Starting nanobody (the binder): DVQLVESGGGLVQPGGSLRLSCAASESLDDDDQLAWYRQGPGEQRELVAVIYFGDRAKYADSVKGRFTISRDNAKNMVYLLMSNLRPEDTAVYYCNRLWETPWGQGTQVTVSS
Target, the large ribosomal subunit protein uL23 from Bacteria, possibly a single domain of it: MDARDILIRPLITERTTELMAEGKYVFVVAKAANKIEISKAVSDIFKVKVESVNTVNVLGKVKRMGRSIGKRSDYKKAIVKLAAGETIEFFEA

Folding the sequences together gives this model.
Amino acid sequence: MDARDILIRPLITERTTELMAEGKYVFVVAKAANKIEISKAVSDIFKVKVESVNTVNVLGKVKRMGRSIGKRSDYKKAIVKLAAGETIEFFEA
Amino acid sequence: DVQLVESGGGLVQPGGSLRLSCAASESLDDDDQLAWYRQGPGEQRELVAVIYFGDRAKYADSVKGRFTISRDNAKNMVYLLMSNLRPEDTAVYYCNRLWETPWGQGTQVTVSS
Repeated sequence: MDARDILIRPLITERTTELMAEGKYVFVVAKAANKIEISKAVSDIFKVKVESVNTVNVLGKVKRMGRSIGKRSDYKKAIVKLAAGETIEFFEA
Repeated sequence: DVQLVESGGGLVQPGGSLRLSCAASESLDDDDQLAWYRQGPGEQRELVAVIYFGDRAKYADSVKGRFTISRDNAKNMVYLLMSNLRPEDTAVYYCNRLWETPWGQGTQVTVSS
């Protein structure tokens, strides 16, 4: 599985931004990706040393779609702890 | 998956202004990271602006001070207000969630005298 197929998008919320102070970065990842694959993908893409990865399966949110109600797909999130001094900038191309 | 459709592009003179719009297929909330990208002729697509929680925004250095990203989550809309436009801003502009694919058709902005 290609590294870009593993890391789908960052999760940037008030809470996850607080985690950055602890060296932790949160991503939506492919459901089939395991912790080893996620760690390698982050290291390869961002050129950082990963200390650990934890994953959580999350139910998709219910959303209004015009007149109807829809549900976003369920997803897996990964909480990636980087080695001391490492950072990731989410807002690069 | 959220579908996002861009509009509002056009031909404008240098120094002019233009507001791009992006309509989402479903409601947006504060936890959505929404971005404008652009791709000029013969260039790679680049991130222009992103809006995220609390309507915080970040901008590419090339557009900082001239472009403003905003959104109205109740209306499922994202906007890019472009001011003091320059020929190098000529590009197809795309709206998407940060890092996501696929890309829509985009909206063409042409800055020419």

Both chains are numbered sequentially, so the nanobody numbers don't follow an antibody scheme. Every structure here is a model and every verdict a computed prediction; nothing has been measured, and whether any of these designs really binds is unknown.

The site on uL23 has two characters. One side is basic: Lys61, Lys63, Arg64 and Arg72, with Arg9 a little apart. The other is greasy: Pro10, Ile12, Phe27, Phe46, Phe90 and Phe91, with Thr13, Glu14 and Thr17 at its edge. In the starting nanobody, the acidic CDR1 faces the basic side. CDR2 sits over Ile12, Phe91 and the Thr13–Thr17 stretch, and Trp99 of CDR3 packs among Arg9, Pro10 and the phenylalanines. This starting design is the first reference, and each step below is compared with the best design so far.

The first step is E26F, in CDR1. Glu26 packs on the target's Lys63, Met65 and Arg72 and forms a salt bridge with Arg72. The modelled interface deteriorates, so the reference stays. Phe26 makes only slight contact with Arg64, Met65 and Arg72. The likely reason is that this replacement gives up the charge and most of the packing together.

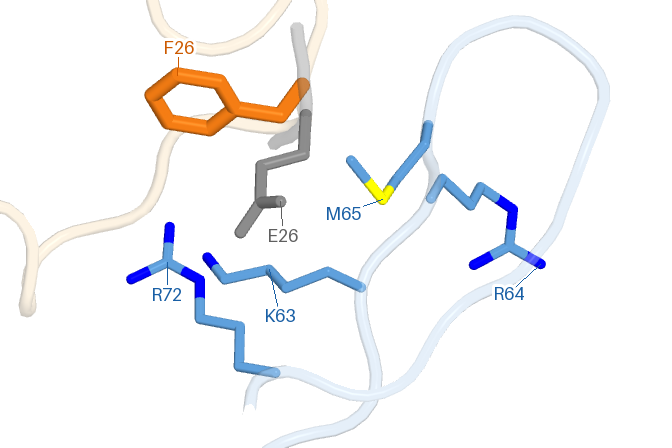
Close-up of E26F, with the old side chain in gray, the new one in orange and the target's Lys63, Arg64, Met65 and Arg72 in blue. These views use one predicted model apiece and draw its polar contacts as dashes; some don't hold up in repeat predictions, and the text doesn't count them.

Next comes K58F, in CDR2, where Lys58 packs on the target's Phe91. This replacement is predicted to be advantageous, and it becomes the reference. Phe58 packs on the same Phe91, while the binder's Gln33 gains a side-chain hydrogen bond to the backbone of Pro10. An aromatic ring probably suits Phe91 better than a charged lysine does.

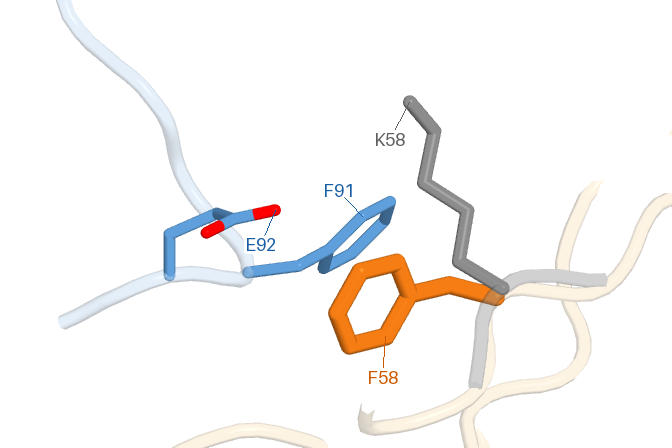
Close-up of K58F, with the target's Phe91 and Glu92.

The following step joins three replacements, D31E/Y52F/W99R. In the reference, Asp31 (CDR1) forms a salt bridge with Lys61, Tyr52 (CDR2) packs on Ile12 and Phe91, and Trp99 (CDR3) packs on Arg9, Pro10, Phe27, Phe46 and Phe90. Predicted binding is strongly reduced, and the reference stands. The model finds no placement it can trust, so there are no new contacts to read. Putting a positive charge beside Arg9 and the phenylalanines is a plausible culprit, but the three changes can't be separated.

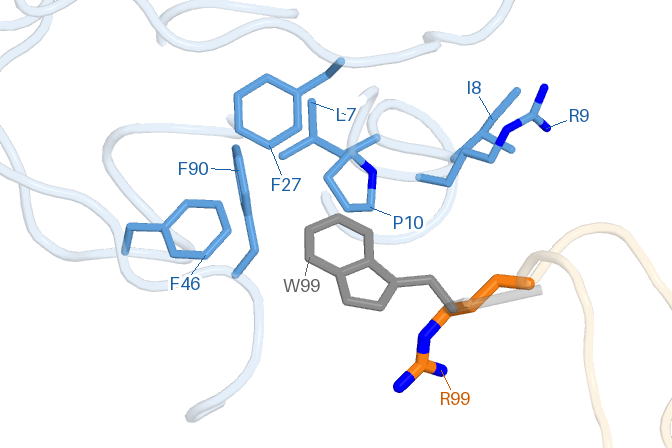
Close-up of W99R, laid onto the earlier design's pose, with the target's Leu7, Ile8, Arg9, Pro10, Phe27, Phe46 and Phe90.

Now E26M/F53Y. Glu26 has the contacts described above, and Phe53, in CDR2, packs on Ile12, Thr13, Glu14 and Thr17. The pair is predicted to stabilize the complex and is carried forward. Met26 loses the salt bridge but still packs on Lys63, Met65 and Arg72. Tyr53 keeps all of the phenylalanine's packing and adds a hydrogen bond to Thr17. Gln33 now packs on Leu11 but drops its bond to the backbone of Pro10. The tyrosine hydroxyl, a polar group next to a threonine, may help, though the pair was never split.

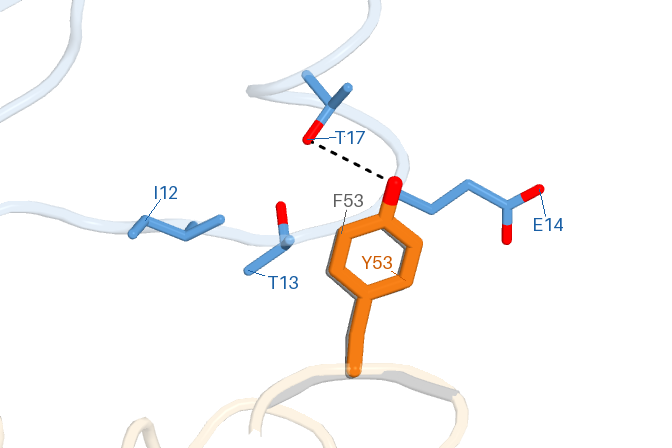
Close-up of F53Y, with the target's Ile12, Thr13, Glu14 and Thr17.

Position 53 changes again in Y53D, which replaces the tyrosine just described. The replacement is computed to be highly unfavorable, and the reference is kept. Asp53 packs only on Thr13, although its side chain does hydrogen-bond to the backbone of Glu14. Nearby, Asp31 no longer packs on Thr13. A small, negatively charged side chain is probably a poor stand-in for an aromatic ring here, especially beside the acidic Glu14.

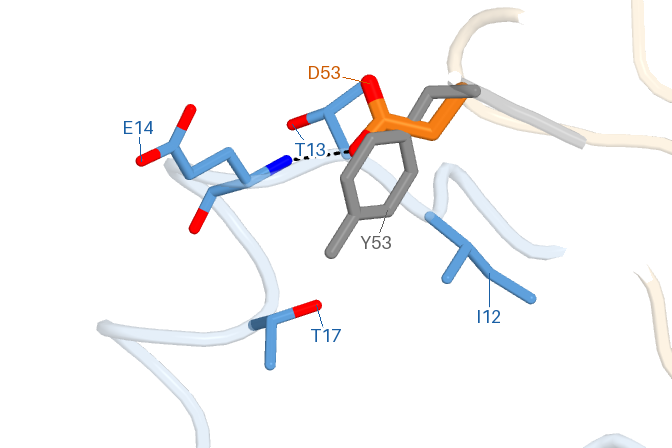
Close-up of Y53D, with the target's Ile12, Thr13, Glu14 and Thr17.

The next step is Y53N/W99V. Tyr53 packs on Ile12, Thr13, Glu14 and Thr17 and bonds to Thr17; Trp99 packs on Ile8, Arg9, Pro10, Phe27, Phe46 and Phe90. Together the two replacements are predicted to be severely damaging, and the reference doesn't change. Again the model settles on no reliable arrangement. Both new side chains are smaller and neither is aromatic, which probably leaves the greasy surface poorly covered, but the step doesn't say which loss matters more.

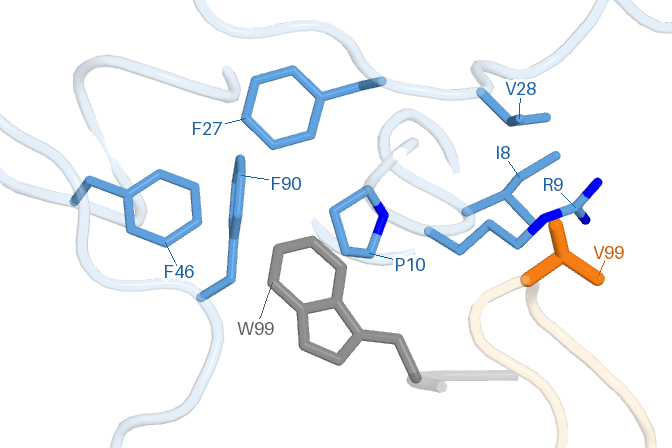
Close-up of W99V, laid onto the earlier design's pose, with the target's Ile8, Arg9, Pro10, Phe27, Val28, Phe46 and Phe90.

A57T/L98F follows. Ala57, in CDR2, has no steady contact with the target, while Leu98, in CDR3, packs on Pro10 and Phe91. The modelled interface improves, and this pair becomes the reference. Thr57 still touches nothing steadily. Phe98 reaches Pro10, Ile12, Phe90 and Phe91, and Gln33 regains its bond to the backbone of Pro10. There are costs: Leu47, in the framework, leaves Phe91, and Trp99 swaps Phe27 and Phe90 for Ile45. The larger aromatic at 98 may account for the gain, although the pair was not separated.

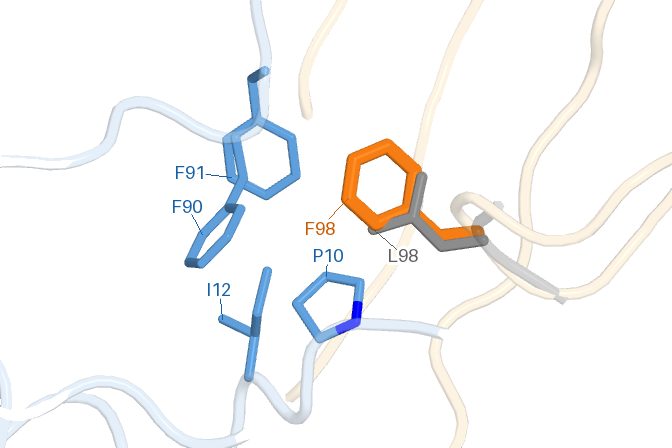
Close-up of L98F, with the target's Pro10, Ile12, Phe90 and Phe91.

Then D31W/W99Y. Asp31 packs on Thr13 and forms its salt bridge with Lys61; Trp99 now packs on Arg4, Leu7, Ile8, Arg9, Pro10, Ile45 and Phe46. The pair is predicted to destabilize the complex badly, so the reference remains. No dependable pose emerges. Losing the negative charge opposite Lys61 and shrinking the ring at 99 could each contribute.

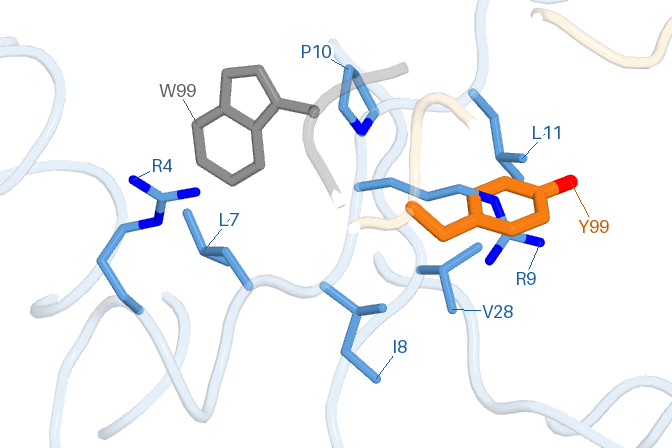
Close-up of W99Y, laid onto the earlier design's pose, with the target's Arg4, Leu7, Ile8, Arg9, Pro10, Leu11 and Val28.

In Y53R, the same tyrosine gives way to a long, positively charged side chain. Predicted binding is greatly reduced, and the reference holds. Arg53 packs only on Thr13, losing Ile12, Glu14 and Thr17, and Asp31 again comes away from Thr13. A charged chain probably can't replace the ring's packing, even with the acidic Glu14 close by.

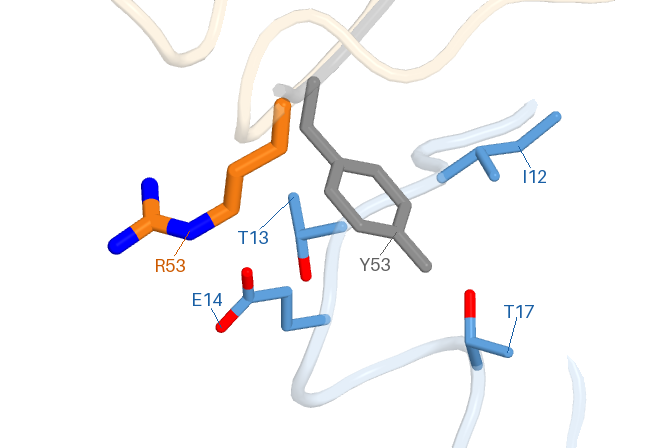
Close-up of Y53R, with the target's Ile12, Thr13, Glu14 and Thr17.

D32Y is a single replacement in CDR1, where Asp32 forms a salt bridge with the target's Arg72. It is predicted to be very damaging, and the reference stays. Tyr32 finds no steady contact. The binder's Asp1 loses its bond to the backbone of Ser73, and Ser27 loses both of its hydrogen bonds to the backbone of Arg64. The simplest reading is that Arg72 needs a negative charge here, which tyrosine lacks.

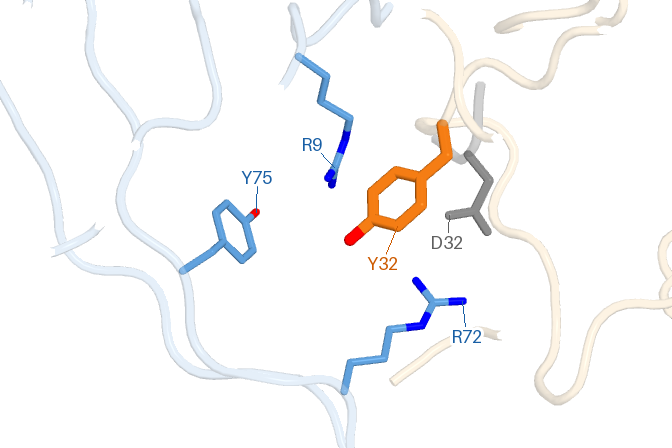
Close-up of D32Y, with the target's Arg9, Arg72 and Tyr75.

The next step, M26E/F58K, restores the starting residues at two positions. Met26 packs on Lys63, Met65 and Arg72, and Phe58 packs on Phe91. The modelled interface deteriorates, and the reference is unchanged. Glu26 recovers its salt bridge with Arg72 but loses Met65; Lys58 still packs on Phe91; Asp1 loses its bond to the backbone of Ser73. The recovered salt bridge evidently doesn't make up for the rest, perhaps because lysine is a weaker partner for Phe91.

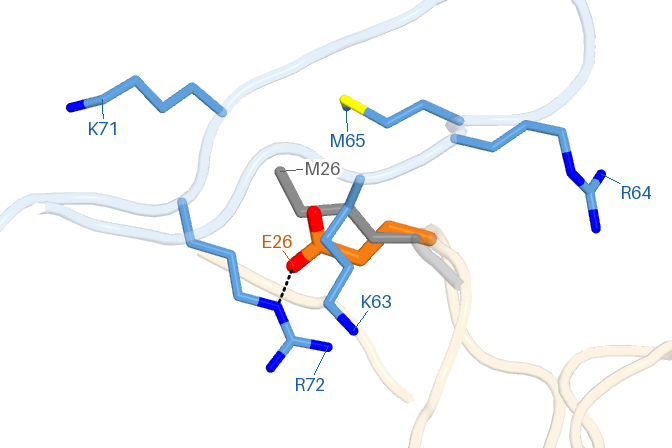
Close-up of M26E, with the target's Lys63, Arg64, Met65, Lys71 and Arg72.

Y53G removes the side chain at 53, and with it the packing on Ile12, Thr13, Glu14 and Thr17 and the bond to Thr17. The replacement is computed to be unfavorable, though less so than aspartate or arginine at this position. The reference stands. Gly53 only grazes Ile12, while Asp1 picks up packing on Arg72. Glycine simply has no side chain to fill the space.

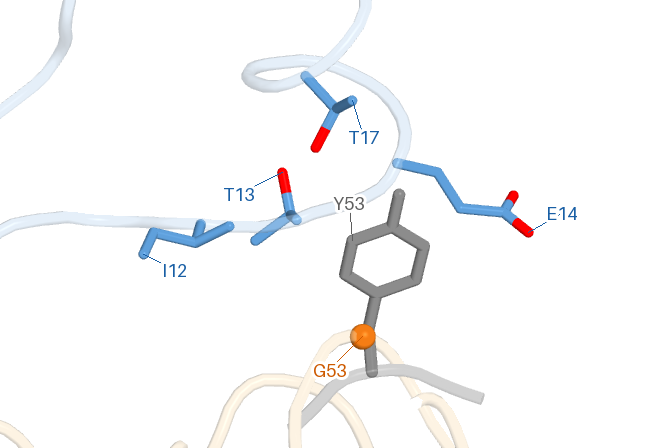
Close-up of Y53G, with the target's Ile12, Thr13, Glu14 and Thr17.

M26W/W99Y changes Met26, which packs on Lys63, Met65 and Arg72, and Trp99, with its broad contacts from Arg4 to Phe46. The complex is predicted to be strongly destabilized, and the reference is retained. Trp26 packs only on Met65, and Tyr99 only on Arg9, Pro10 and Phe46. Asp31 also leaves Thr13, and Asp1 loses its bond to Ser73. Both new residues cover less of the target, which probably explains the result without dividing the blame.

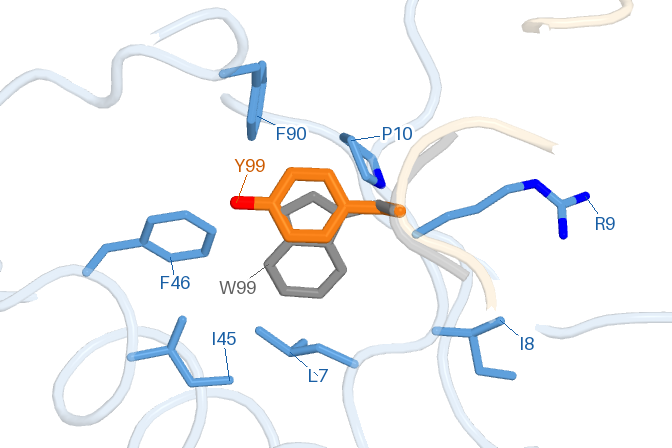
Close-up of W99Y, with the target's Leu7, Ile8, Arg9, Pro10, Ile45, Phe46 and Phe90.

S27W/Q33T/F98V changes three residues. Ser27 (CDR1) hydrogen-bonds to the backbone of Arg64 through both its side chain and its backbone, and its backbone also bonds to Arg72. Gln33 (CDR1) packs on Leu11 and Ile12 and bonds to the backbones of Pro10 and Ile12. Phe98 packs on Pro10, Ile12, Phe90 and Phe91. The combination is predicted to be advantageous and becomes the reference. Trp27 packs on Lys61, Lys63, Met65, Gly70, Lys71 and Arg72 and keeps the backbone bond to Arg72. Thr33 packs on Phe91; Val98 keeps only Pro10. Trp99 returns to Phe27 and Phe90, and Leu47 to Phe91, while Asp29 loses its salt bridge with Lys63. The broad new tryptophan surface may be the main gain, but that remains untested alone.

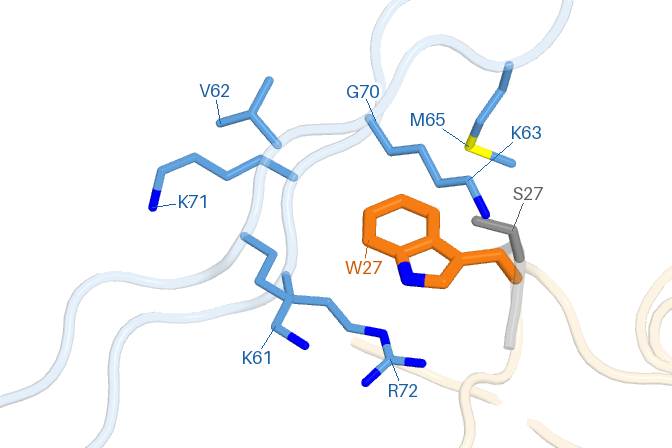
Close-up of S27W, with the target's Lys61, Val62, Lys63, Met65, Gly70, Lys71 and Arg72.

D31E/D32S alters two neighboring acids: Asp31, which packs on Thr13 and pairs with Lys61, and Asp32, which pairs with Arg72. Predicted binding falls sharply, and the reference remains. Glu31 keeps both of its predecessor's contacts, whereas Ser32 hardly meets Arg72. Asp29 forms a salt bridge with Arg72 instead, yet Asp1 and Val2 lose their packing. The missing charge at 32 is the likelier cause, in line with D32Y.

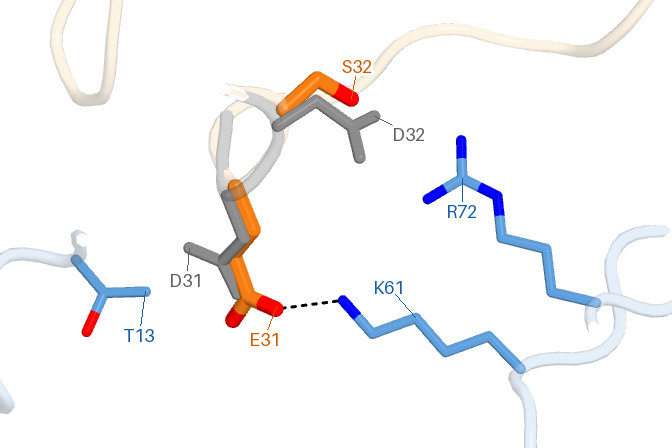
Close-up of D31E and D32S, with the target's Thr13, Lys61 and Arg72.

F58I replaces the phenylalanine that packs on Phe91 with a smaller, non-aromatic side chain. It is predicted to be heavily damaging and is not carried forward. Ile58 has no steady contact, and Tyr52 and Thr33 also leave Phe91. New contacts from Asp29 and Asp30 to Lys61, and from Thr33 to the backbone of Ile12, don't compensate. Greasiness alone is apparently not enough here; an aromatic ring seems to matter.

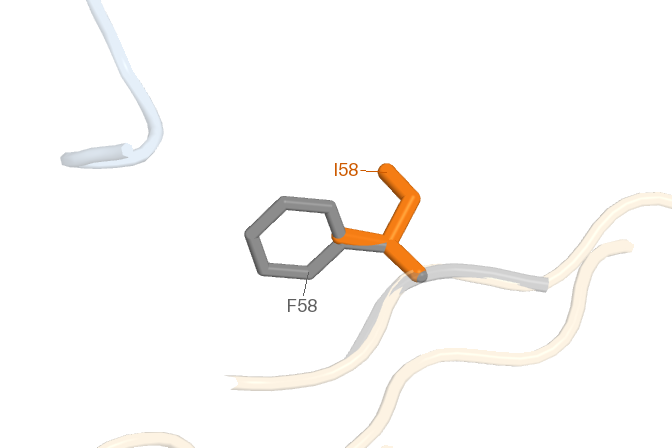
Close-up of F58I, with the old binder laid onto the new pose; no target residue is close enough to be drawn.

The overall best is therefore the design from S27W/Q33T/F98V, which is predicted to be far better than the start. It differs from the start by E26M/S27W/Q33T/F53Y/A57T/K58F/L98V.

Final nanobody: DVQLVESGGGLVQPGGSLRLSCAASMWLDDDDTLAWYRQGPGEQRELVAVIYYGDRTFYADSVKGRFTISRDNAKNMVYLLMSNLRPEDTAVYYCNRVWETPWGQGTQVTVSS

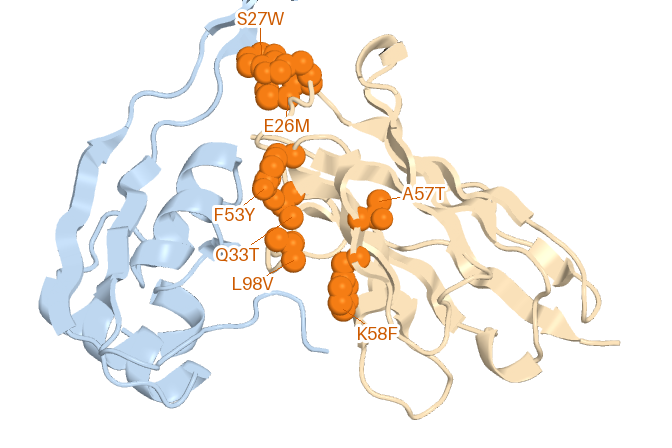
The whole final complex, with the target in pale blue, the binder in pale orange and the side chains that differ from the start as orange spheres.

What does this face of uL23 want from a binder? The clearest signals come from replacements made alone. At 58, the predictions favor phenylalanine against Phe91, over both lysine and isoleucine. At 53, they favor a large aromatic over Ile12, Thr13, Glu14 and Thr17: glycine costs binding, and aspartate or arginine costs more. Tyrosine's edge over phenylalanine there is less certain, since it arrived together with E26M. At 32, they favor an acid facing Arg72.

Other lessons are softer. Trp99 looks central to the greasy patch, and arginine, valine and tyrosine all coincide with large predicted losses, but never alone. Asp31 pairs with Lys61 and is likewise untested by itself. At 26, a side chain that keeps its packing on Lys63, Met65 and Arg72 seems to matter more than a salt bridge: methionine fares well in company, phenylalanine poorly alone. Tryptophan at 27 covers the basic strand broadly and looks promising. Position 98 accepts leucine, phenylalanine or valine, with no clear ranking, and nothing explains a role for Thr57.

So the predictions favor aromatics over the greasy patch and acids opposite the lysines and arginines. They advise against charge at 53, against losing the acid at 32, and against giving up the ring at 58.